The starting design was an antibody Fv set against a bacterial protein of the SgcJ/EcaC oxidoreductase family.

Target sequence: MDQDTERDLAAIKRLHDIDMRASKEGDFATLRTLMTADAVVLPPGGRPISGRDEIAAHFVRTKAAMRRFEVLDYVLDFAEVRIAGDYAFEWGEIRGSMRVRPDGRPAHSSYKVMRILQKQSDGEWKVHRTIWNENA

Starting design: VH: EVQLQQSGPELVKPGASVKMSCKASGYTFIFSEIHWVKQKPGQGLEWIGYIVTRFGLPKYNEKFKGKATLTSDKSSSTAYMELSSLASEDSAVYYCARDNELGNIAYWGQGTLVTVSA VL: NIMMTQSPSSLAVSAGEKVTMSCKSSQSLEDDDDDEILLAWYQQKPGQSPKLLIYWNSTKQSGVPDRFTGSGSGTDFTLTISSVQAEDLAVYYCHQDLDYLTFGGGTKLEIK

Computed backbone of the complex, before any changes:
Amino acid sequence: MDQDTERDLAAIKRLHDIDMRASKEGDFATLRTLMTADAVVLPPGGRPISGRDEIAAHFVRTKAAMRRFEVLDYVLDFAEVRIAGDYAFEWGEIRGSMRVRPDGRPAHSSYKVMRILQKQSDGEWKVHRTIWNENA
Amino acid sequence: EVQLQQSGPELVKPGASVKMSCKASGYTFIFSEIHWVKQKPGQGLEWIGYIVTRFGLPKYNEKFKGKATLTSDKSSSTAYMELSSLASEDSAVYYCARDNELGNIAYWGQGTLVTVSA
Amino acid sequence: NIMMTQSPSSLAVSAGEKVTMSCKSSQSLEDDDDDEILLAWYQQKPGQSPKLLIYWNSTKQSGVPDRFTGSGSGTDFTLTISSVQAEDLAVYYCHQDLDYLTFGGGTKLEIK
């Protein structure tokens, strides 16, 4: 593995770590910064969300909805990350648990996820495309 | 456009239970909620609770714990409310309502009339 | 539980007149960590389901006429109809969503 690949994998790991922390803490301002300007989000049961304004509205709505919940755990577990120039693709699992505030029973979720990541001019990596759906 | 279709009116005897449905059409958001609201004839609106339909996670007004049970079926985009141990004070129109894309309750069903009579 | 108190319980006005109605909460609906005041106004015409007019205190729902305005802060909130029309005959409810969603008792608007 050459040093450019090692740097890129380290940057992608930093992206994953920020994503997990911000998701668990409900830091939607940070989560929005992890997306490219022209990102496309393909959520389960919804239409594609694309473009700066739709992505922004999506995070506003998610923040409002998450006011209802306490996030108990959130894990990104990527089985494969493969770099191809300024793009990478990855797939894996999202596992989470949450409850309705203040004392709802915990609900657990598990999703399969696939993402395309894009390297930025500063060497940072951002989510360019993301799709996920329920495991059961 | 989001539309909510509620089940038809119910005429029931005291002590019985009734289960009504609310089917949402249109786009869903992963954390979409269905709220239930009671309105007795000539009276105001009273919030019963909501369910986060994709997760089956309910929250209740304390007044309605034990009276109302909220469930959902993610695959059919349908929420249900069961009212137990019906009495005359339970005679009302029961609305379901769903949040909009900004988290505000915006889309209302047509109401289900429940009449409890001996 | 946040109690919502509306006044007056009813009023009657002539078409074209300005109407204000009050909604008071038992505790502040404002939070330093939250930019949005989770107060809404609903219109319920005779025989119809409620309809959202105003959310986040002052933001009009799509399709709501310009004559409807929400305002207020803290615990004191107002719905204003700048020039009442005949079709505005309804009961108006305020609603908070900060804690255990509650409705006010409603203000019945009649047009003379």
């Amino acid at each position: 593995m050459d040093q450019d690949t090692e740097r890129d994998l380290a940057a992608i790991k930093r992206l994953h770590d920020i994503d997990m922390r911000a998701s668990k803490e409900g830091d939607f301002a940070t989560l929005r910064t992890l997306m490219t300007a022209d990102a496309v989000v393909l959520p389960p049961g919804g239409r594609p969300i694309s473009g700066r304004d739709e992505i922004a509205a999506h995070f506003v709505r998610t923040k409002a909805a998450m006011r209802r919940f306490e996030v108990l755990d959130y894990v990104l577990d990527f089985a494969e990350v493969r770099i191809a120039g300024d793009y990478a693709f990855e797939w894996g699992e999202i596992r989470g648990s949450m409850r309705v505030r203040p004392d709802g029973r915990p609900a657990h979720s598990s999703y399969k996820v696939m993402r395309i990541l894009q390297k930025q001019s500063d060497g940072e990596w951002k989510v360019h495309r993301t799709i996920w759906n329920e495991n059961a | 456009e989001v539309q909510l279709q509620q089940s038809g009116p119910e005429l029931v005897k005291p002590g019985a239970s009734v289960k009504m449905s609310c089917k949402a059409s249109g786009y869903t958001f992963i954390f979409s909620e269905i709220h239930w609201v009671k309105q007795k004839p000539g009276q105001g609106l009273e919030w019963i609770g909501y369910i986060v339909t994709r997760f089956g996670l309910p929250k209740y007004n304390e007044k309605f714990k034990g009276k109302a049970t909220l469930t959902s079926d993610k695959s059919s985009s349908t929420a249900y409310m069961e009212l137990s141990s019906l009495a005359s004070e339970d005679s009302a129109v029961y609305y379901c309502a769903r949040d909009n894309e900004l988290g505000n309750i915006a889309y209302w069903g047509q109401g289900t009339l429940v009449t409890v009579s001996a | 539980n946040i109690m919502m108190t509306q006044s007056p319980s009813s009023l009657a006005v002539s078409a074209g007149e300005k109407v204000t109605m009050s909604c008071k909460s038992s505790q502040s609906l404002e939070d330093d960590d939250d930019d949005e005041i989770l107060l809404a106004w609903y219109q319920q015409k005779p025989g119809q389901s409620p309809k959202l007019l105003i959310y986040w205190n002052s933001t009009k729902q799509s399709g709501v006429p310009d004559r409807f305005t929400g305002s207020g802060s803290g615990t004191d909130f107002t719905l204003t109809i700048s020039s009442v029309q005949a079709e505005d005959l309804a009961v108006y409810y305020c609603h908070q969503d900060l804690d255990y969603l509650t409705f006010g008792g409603g203000t019945k608007l009649e047009i003379k």

Numbering runs sequentially along each chain. All structures and outcomes here came from prediction, and none was measured in an assay.

The heavy chain made most of the contact. Heavy F29 lay along the target helix carrying R61 and A65, while heavy F31, V52, F55 and L57 covered a hydrophobic patch around target F69, M98 and V100. Heavy R54 paired with target E134, heavy E33 with target R68, and light D97 with target R67 and R68. This design was the first baseline.

## Variant 1: heavy 28, light 100

Heavy T28->I with light Y100->F was predicted to destabilize the complex. In CDR-H1, threonine had hydrogen-bonded to the backbone of target G45, and isoleucine, lacking a hydroxyl, only grazed it. Light F100 lost the tyrosine's faint contact with target P102. The missing hydrogen bond seemed the likelier cost.

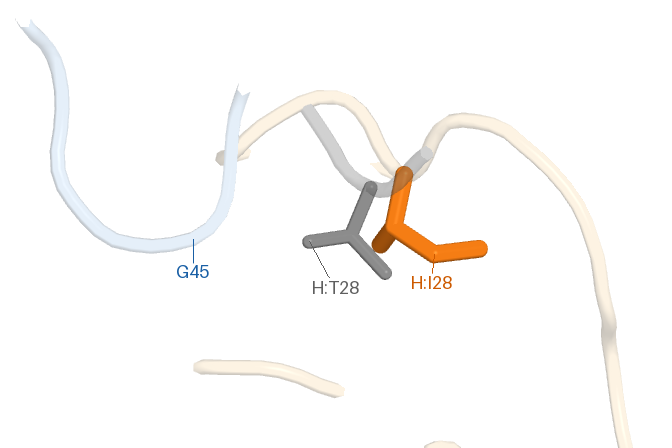
Heavy T28->I beside target G45, with the old side chain gray, the new one orange and the target blue. These views use one predicted model apiece and draw its polar contacts as dashes; only those that persist from model to model count as bonds in the text.

## Variant 2: heavy 54 and 99

Pairing heavy R54->K with heavy D99->E brought a large predicted destabilization. Lysine kept the salt bridge to target E134. In CDR-H3, D99 had made no steady contact, but the longer glutamate reached target R61, which heavy E101 then lost. Both charges were conserved, so reach and shape may have mattered.

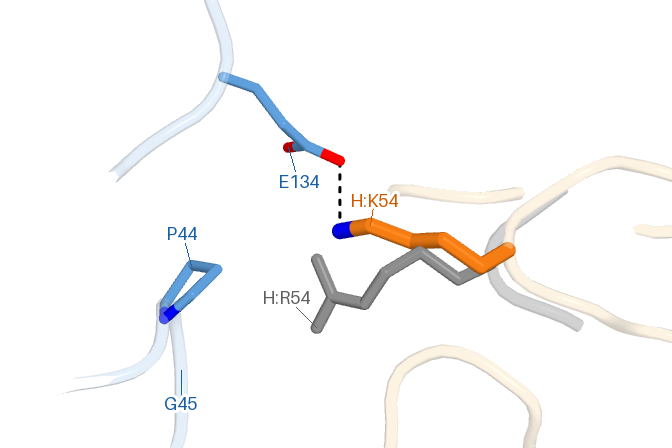
Heavy R54->K with target P44, G45 and E134.

## Variant 3: heavy 31 and 54

Heavy F31->L and R54->H were together predicted to stabilize the complex, and became the baseline. Leucine still packed against target A65, M66 and F69, though no longer M98. Histidine replaced the salt bridge to target E134 with a hydrogen bond. Smaller side chains may have seated more easily, but neither edit could be credited alone.

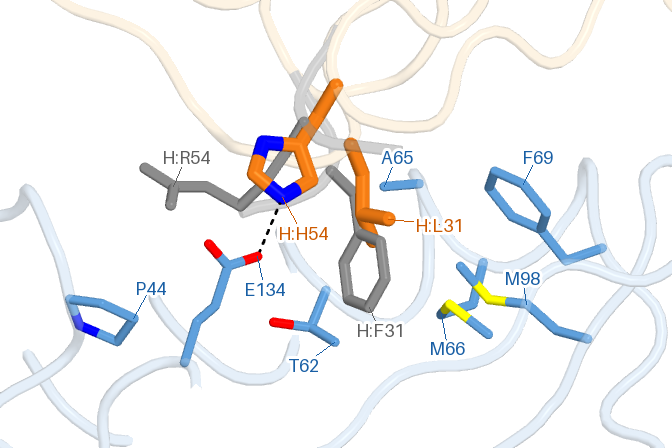
Heavy F31->L and R54->H among target P44, T62, A65, M66, F69, M98 and E134.

## Variant 4: heavy 33 and 57

With heavy E33->N and L57->F, the complex was predicted to be much less stable. Glutamate had bridged to target R68, and the CDR-H2 leucine had rested on target V100, R105 and A107. The variant could not be placed reliably on the target, so its contacts, and the cause, remained uncertain.

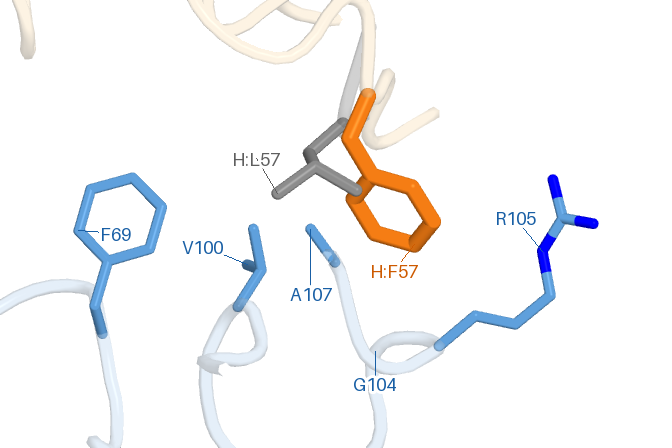
Heavy L57->F with target F69, V100, G104, R105 and A107.

## Variant 5: heavy 102, light 34

Heavy L102->V plus light D34->E left predicted stability essentially unchanged. Leucine had packed on target R61 and A64, whereas the shorter valine only brushed V60 and A64. Light E34 gained a contact with target K63, perhaps offsetting that loss. The baseline stayed.

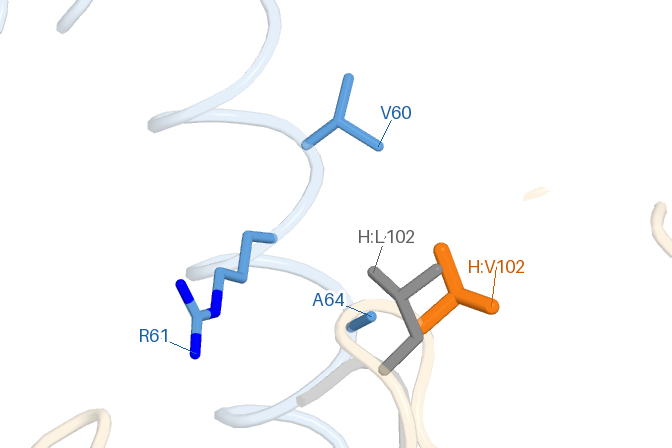
Heavy L102->V near target V60, R61 and A64.

## Variant 6: heavy 35 and 101

Heavy H35->Q and E101->Y were predicted to destabilize the complex severely. Heavy 35 remained at the fringe of target R68. Tyrosine kept the contact with target R61 and added A65, while heavy F29 lost A65, heavy L102 lost A64, and heavy G103 lost its backbone hydrogen bond to R68. The ring may have crowded its neighbours off the helix.

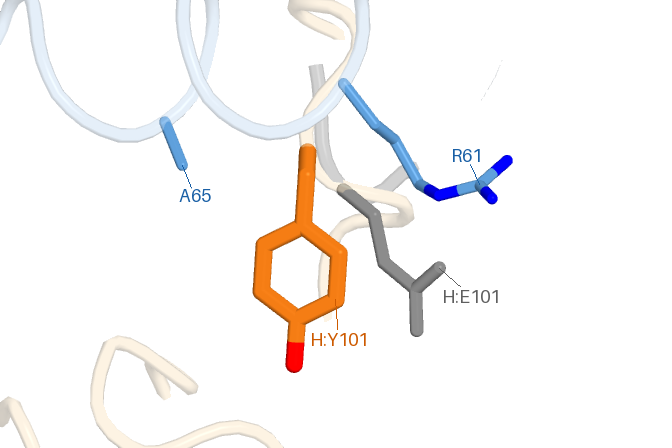
Heavy E101->Y against target R61 and A65.

## Variant 7: heavy 55, light 31

Destabilization was predicted for heavy F55->I with light D31->S. Phenylalanine had covered target M98 and A107, which isoleucine scarcely reached, and light 31 made no steady contact in either form. CDR-H1 gained contacts, but CDR-H3 lost several on the helix. The branched side chain was probably a poor substitute for a flat ring.

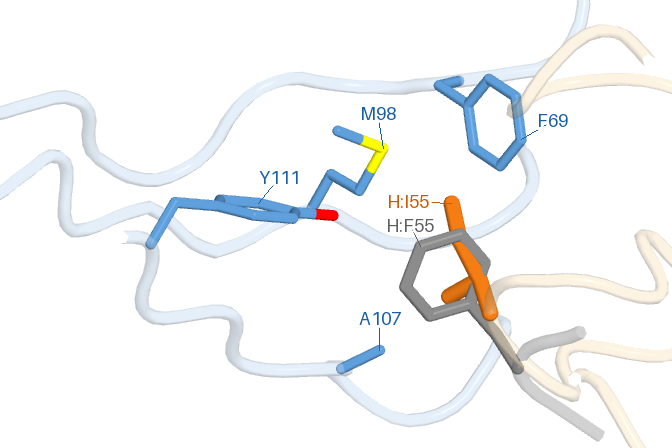
Heavy F55->I with target F69, M98, A107 and Y111.

## Variant 8: heavy 55, light 97

Heavy F55->K combined with light D97->L was predicted to destabilize the complex sharply. Lysine hydrogen-bonded to target Y111 but gave up the packing on M98 and A107. In CDR-L3, leucine lost the salt bridges to target R67 and R68 and the backbone hydrogen bond to R67. A charge facing a greasy patch and a greasy residue facing charges could each have hurt.

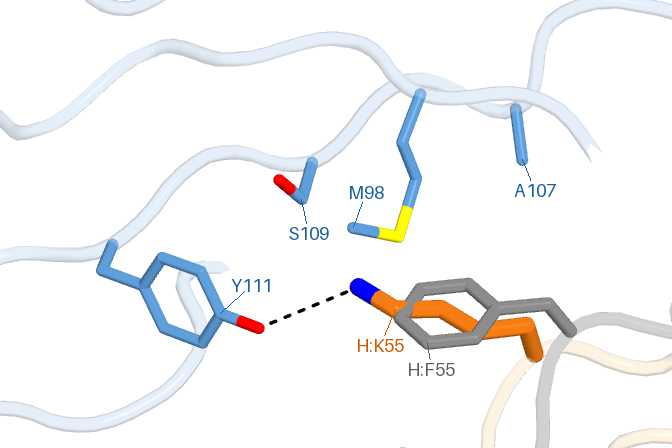
Heavy F55->K with target M98, A107, S109 and Y111.

## Variant 9: heavy 33 and 101

For heavy E33->V with E101->D, the prediction was a more stable complex, and both edits joined the baseline. Valine packed on target R68 without the old salt bridge, and heavy D99 took up that pairing. D101 stayed against target R61. Heavy L31 gained target M98, although heavy L102 loosened from the helix. One acid may have suited that side of R68 better than two close together, but the edits were not tested separately.

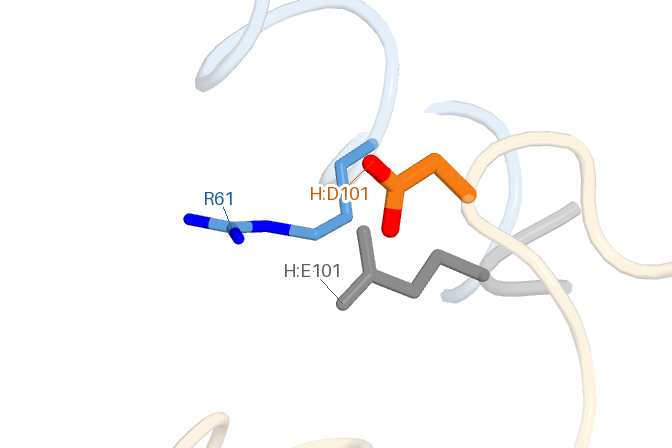
Heavy E101->D beside target R61, with the old binder laid onto the new pose.

## Variant 10: heavy 99 and 103

Heavy D99->E and G103->R produced a large predicted loss of stability. Glutamate preserved the salt bridge to target R68. Glycine's backbone had hydrogen-bonded to target R67 and R68; arginine instead bonded to the A64 backbone and brought positive charge close to both target arginines. Light D97 also lost its bridge to R67. Repulsion was plausible, though D99->E had already appeared in another strongly destabilized variant.

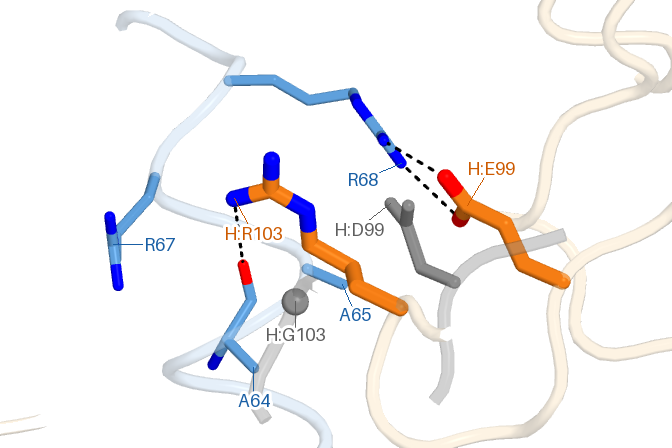
Heavy G103->R and D99->E with target A64, A65, R67 and R68.

## Variant 11: heavy 34 and 99

The combination of heavy I34->M and D99->T was predicted to destabilize the complex. Heavy 34 had no steady target contact before or after. Threonine could not replace aspartate's salt bridge to target R68, a likely cost. Target R67 also switched from light D97 to light D31 and D34.

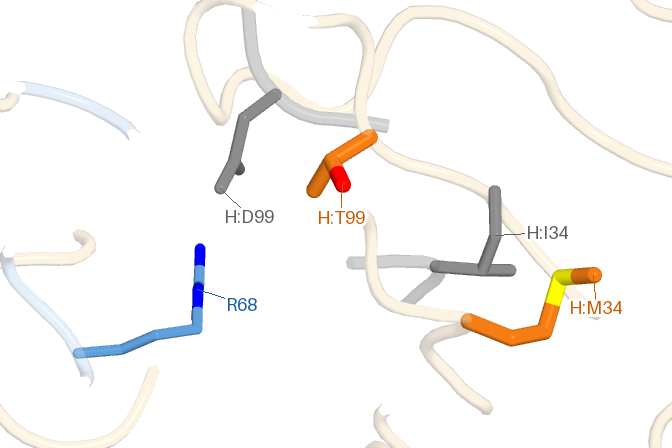
Heavy D99->T and I34->M with target R68.

## Variant 12: heavy 52, light 101

Predicted stability fell steeply with heavy V52->I and light L101->F. The edited positions kept their contacts, the first packing on target F69 and the second just touching R68. Yet light D97 lost its bonds to both target R67 and R68, while light D31 and D34 picked up R67. Added bulk may have shifted the fit.

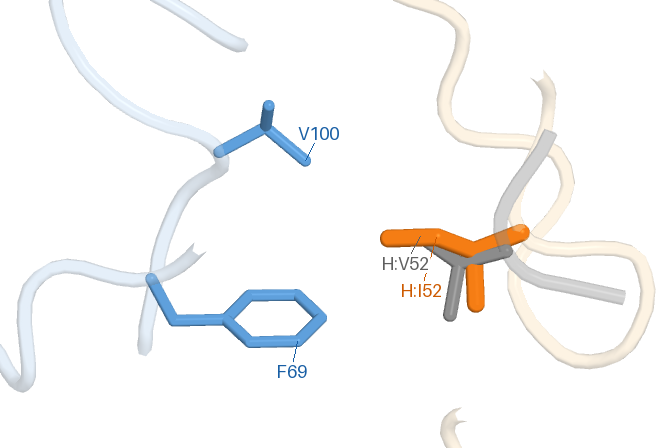
Heavy V52->I beside target F69 and V100.

## Variant 13: heavy 102, light 97

Heavy L102->E alongside light D97->W was predicted to destabilize the complex. Heavy 102 remained marginal to target V60 and A64. Tryptophan surrendered aspartate's bonds to target R67 and R68, and heavy G103 lost its hydrogen bond to R68. New salt bridges from light D31 and D34, to target R67 and K63 respectively, apparently did not compensate.

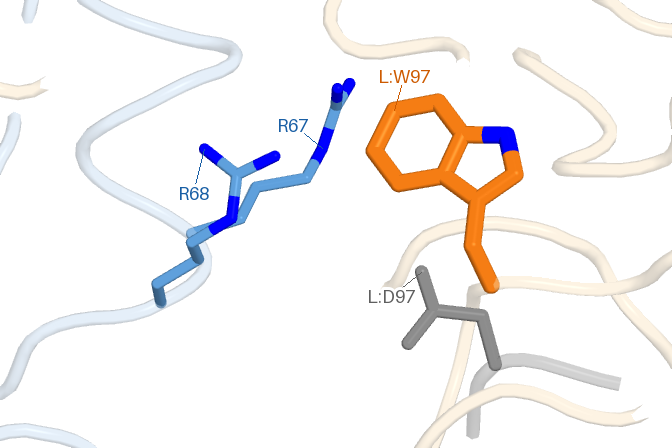
Light D97->W with target R67 and R68.

## Variant 14: heavy 27, light 100

Heavy Y27->D with light Y100->F made little difference to predicted stability, so the baseline stood. Aspartate turned a glancing contact with target R61 into a salt bridge, and light F100 again lost touch with target P102. Salt bridges at an exposed edge often yield little, because water competes for both partners.

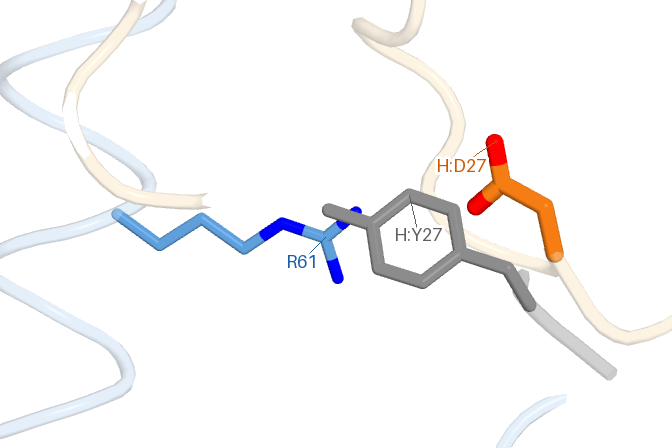
Heavy Y27->D beside target R61.

## Variant 15: heavy 55 and 101

Heavy F55->Y and D101->Y were predicted to destabilize the complex. Y55 kept the packing on target M98 and A107 and added a hydrogen bond to Y111. Y101 still met target R61, but without a complementary charge. Elsewhere, heavy L31 lost M98 and light D97 lost its bridge to R68. Tyrosine at heavy 101 had now accompanied two setbacks, making it a suspect.

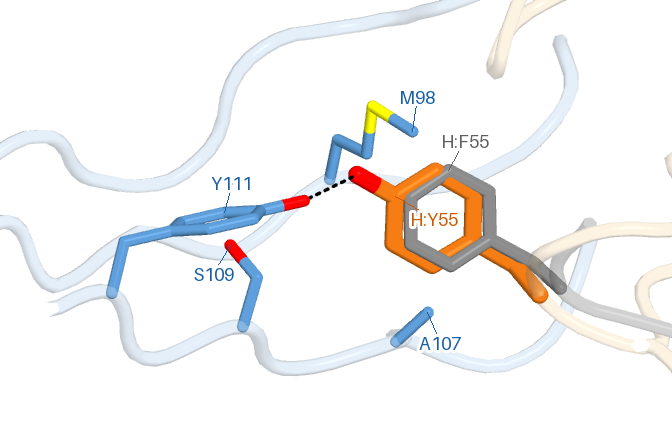
Heavy F55->Y with target M98, A107, S109 and Y111.

## The final design and its target

The best design was variant 9, carrying heavy F31->L, E33->V, R54->H and E101->D. It was predicted to form a much more stable complex than the start, with a confidently modelled interface.

Final design: VH: EVQLQQSGPELVKPGASVKMSCKASGYTFILSVIHWVKQKPGQGLEWIGYIVTHFGLPKYNEKFKGKATLTSDKSSSTAYMELSSLASEDSAVYYCARDNDLGNIAYWGQGTLVTVSA VL: NIMMTQSPSSLAVSAGEKVTMSCKSSQSLEDDDDDEILLAWYQQKPGQSPKLLIYWNSTKQSGVPDRFTGSGSGTDFTLTISSVQAEDLAVYYCHQDLDYLTFGGGTKLEIK

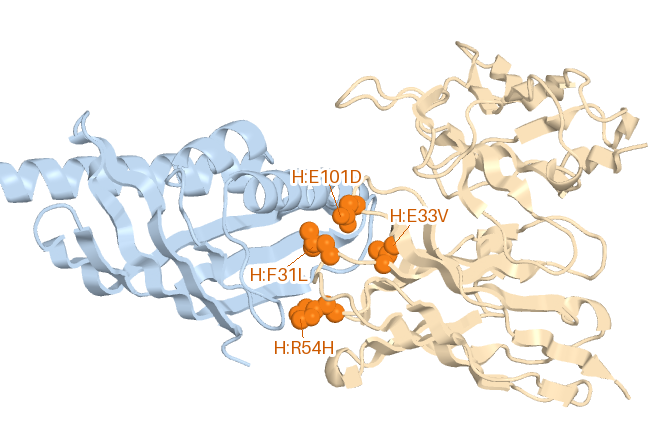
The whole final complex, with the target pale blue, the binder pale orange and the side chains changed from the start as orange spheres.

Because the edits came in pairs, lessons about single positions remained inferences. The predictions favored acidic partners for target R67 and R68, with aspartate at light 97 and heavy 99, supported by valine at heavy 33 and a backbone-bonding glycine at heavy 103. They also favored a short acid at heavy 101, beside target R61.

Over the hydrophobic surface running from target A65 and F69 to M98, V100 and A107, they favored closely fitted nonpolar residues: heavy L31, V52, F55 and L57. At the edges, hydrogen bonds from heavy T28 to target G45 and from heavy H54 to target E134 completed the fit.

The things to avoid, by these predictions, were positive charge near the target's arginine pair, loss of the aspartates that served it, replacement of heavy F55, and extra bulk at heavy 52, 57, 99, 101 and 103 or light 101. An added contact was no sign of improvement when the established ones gave way.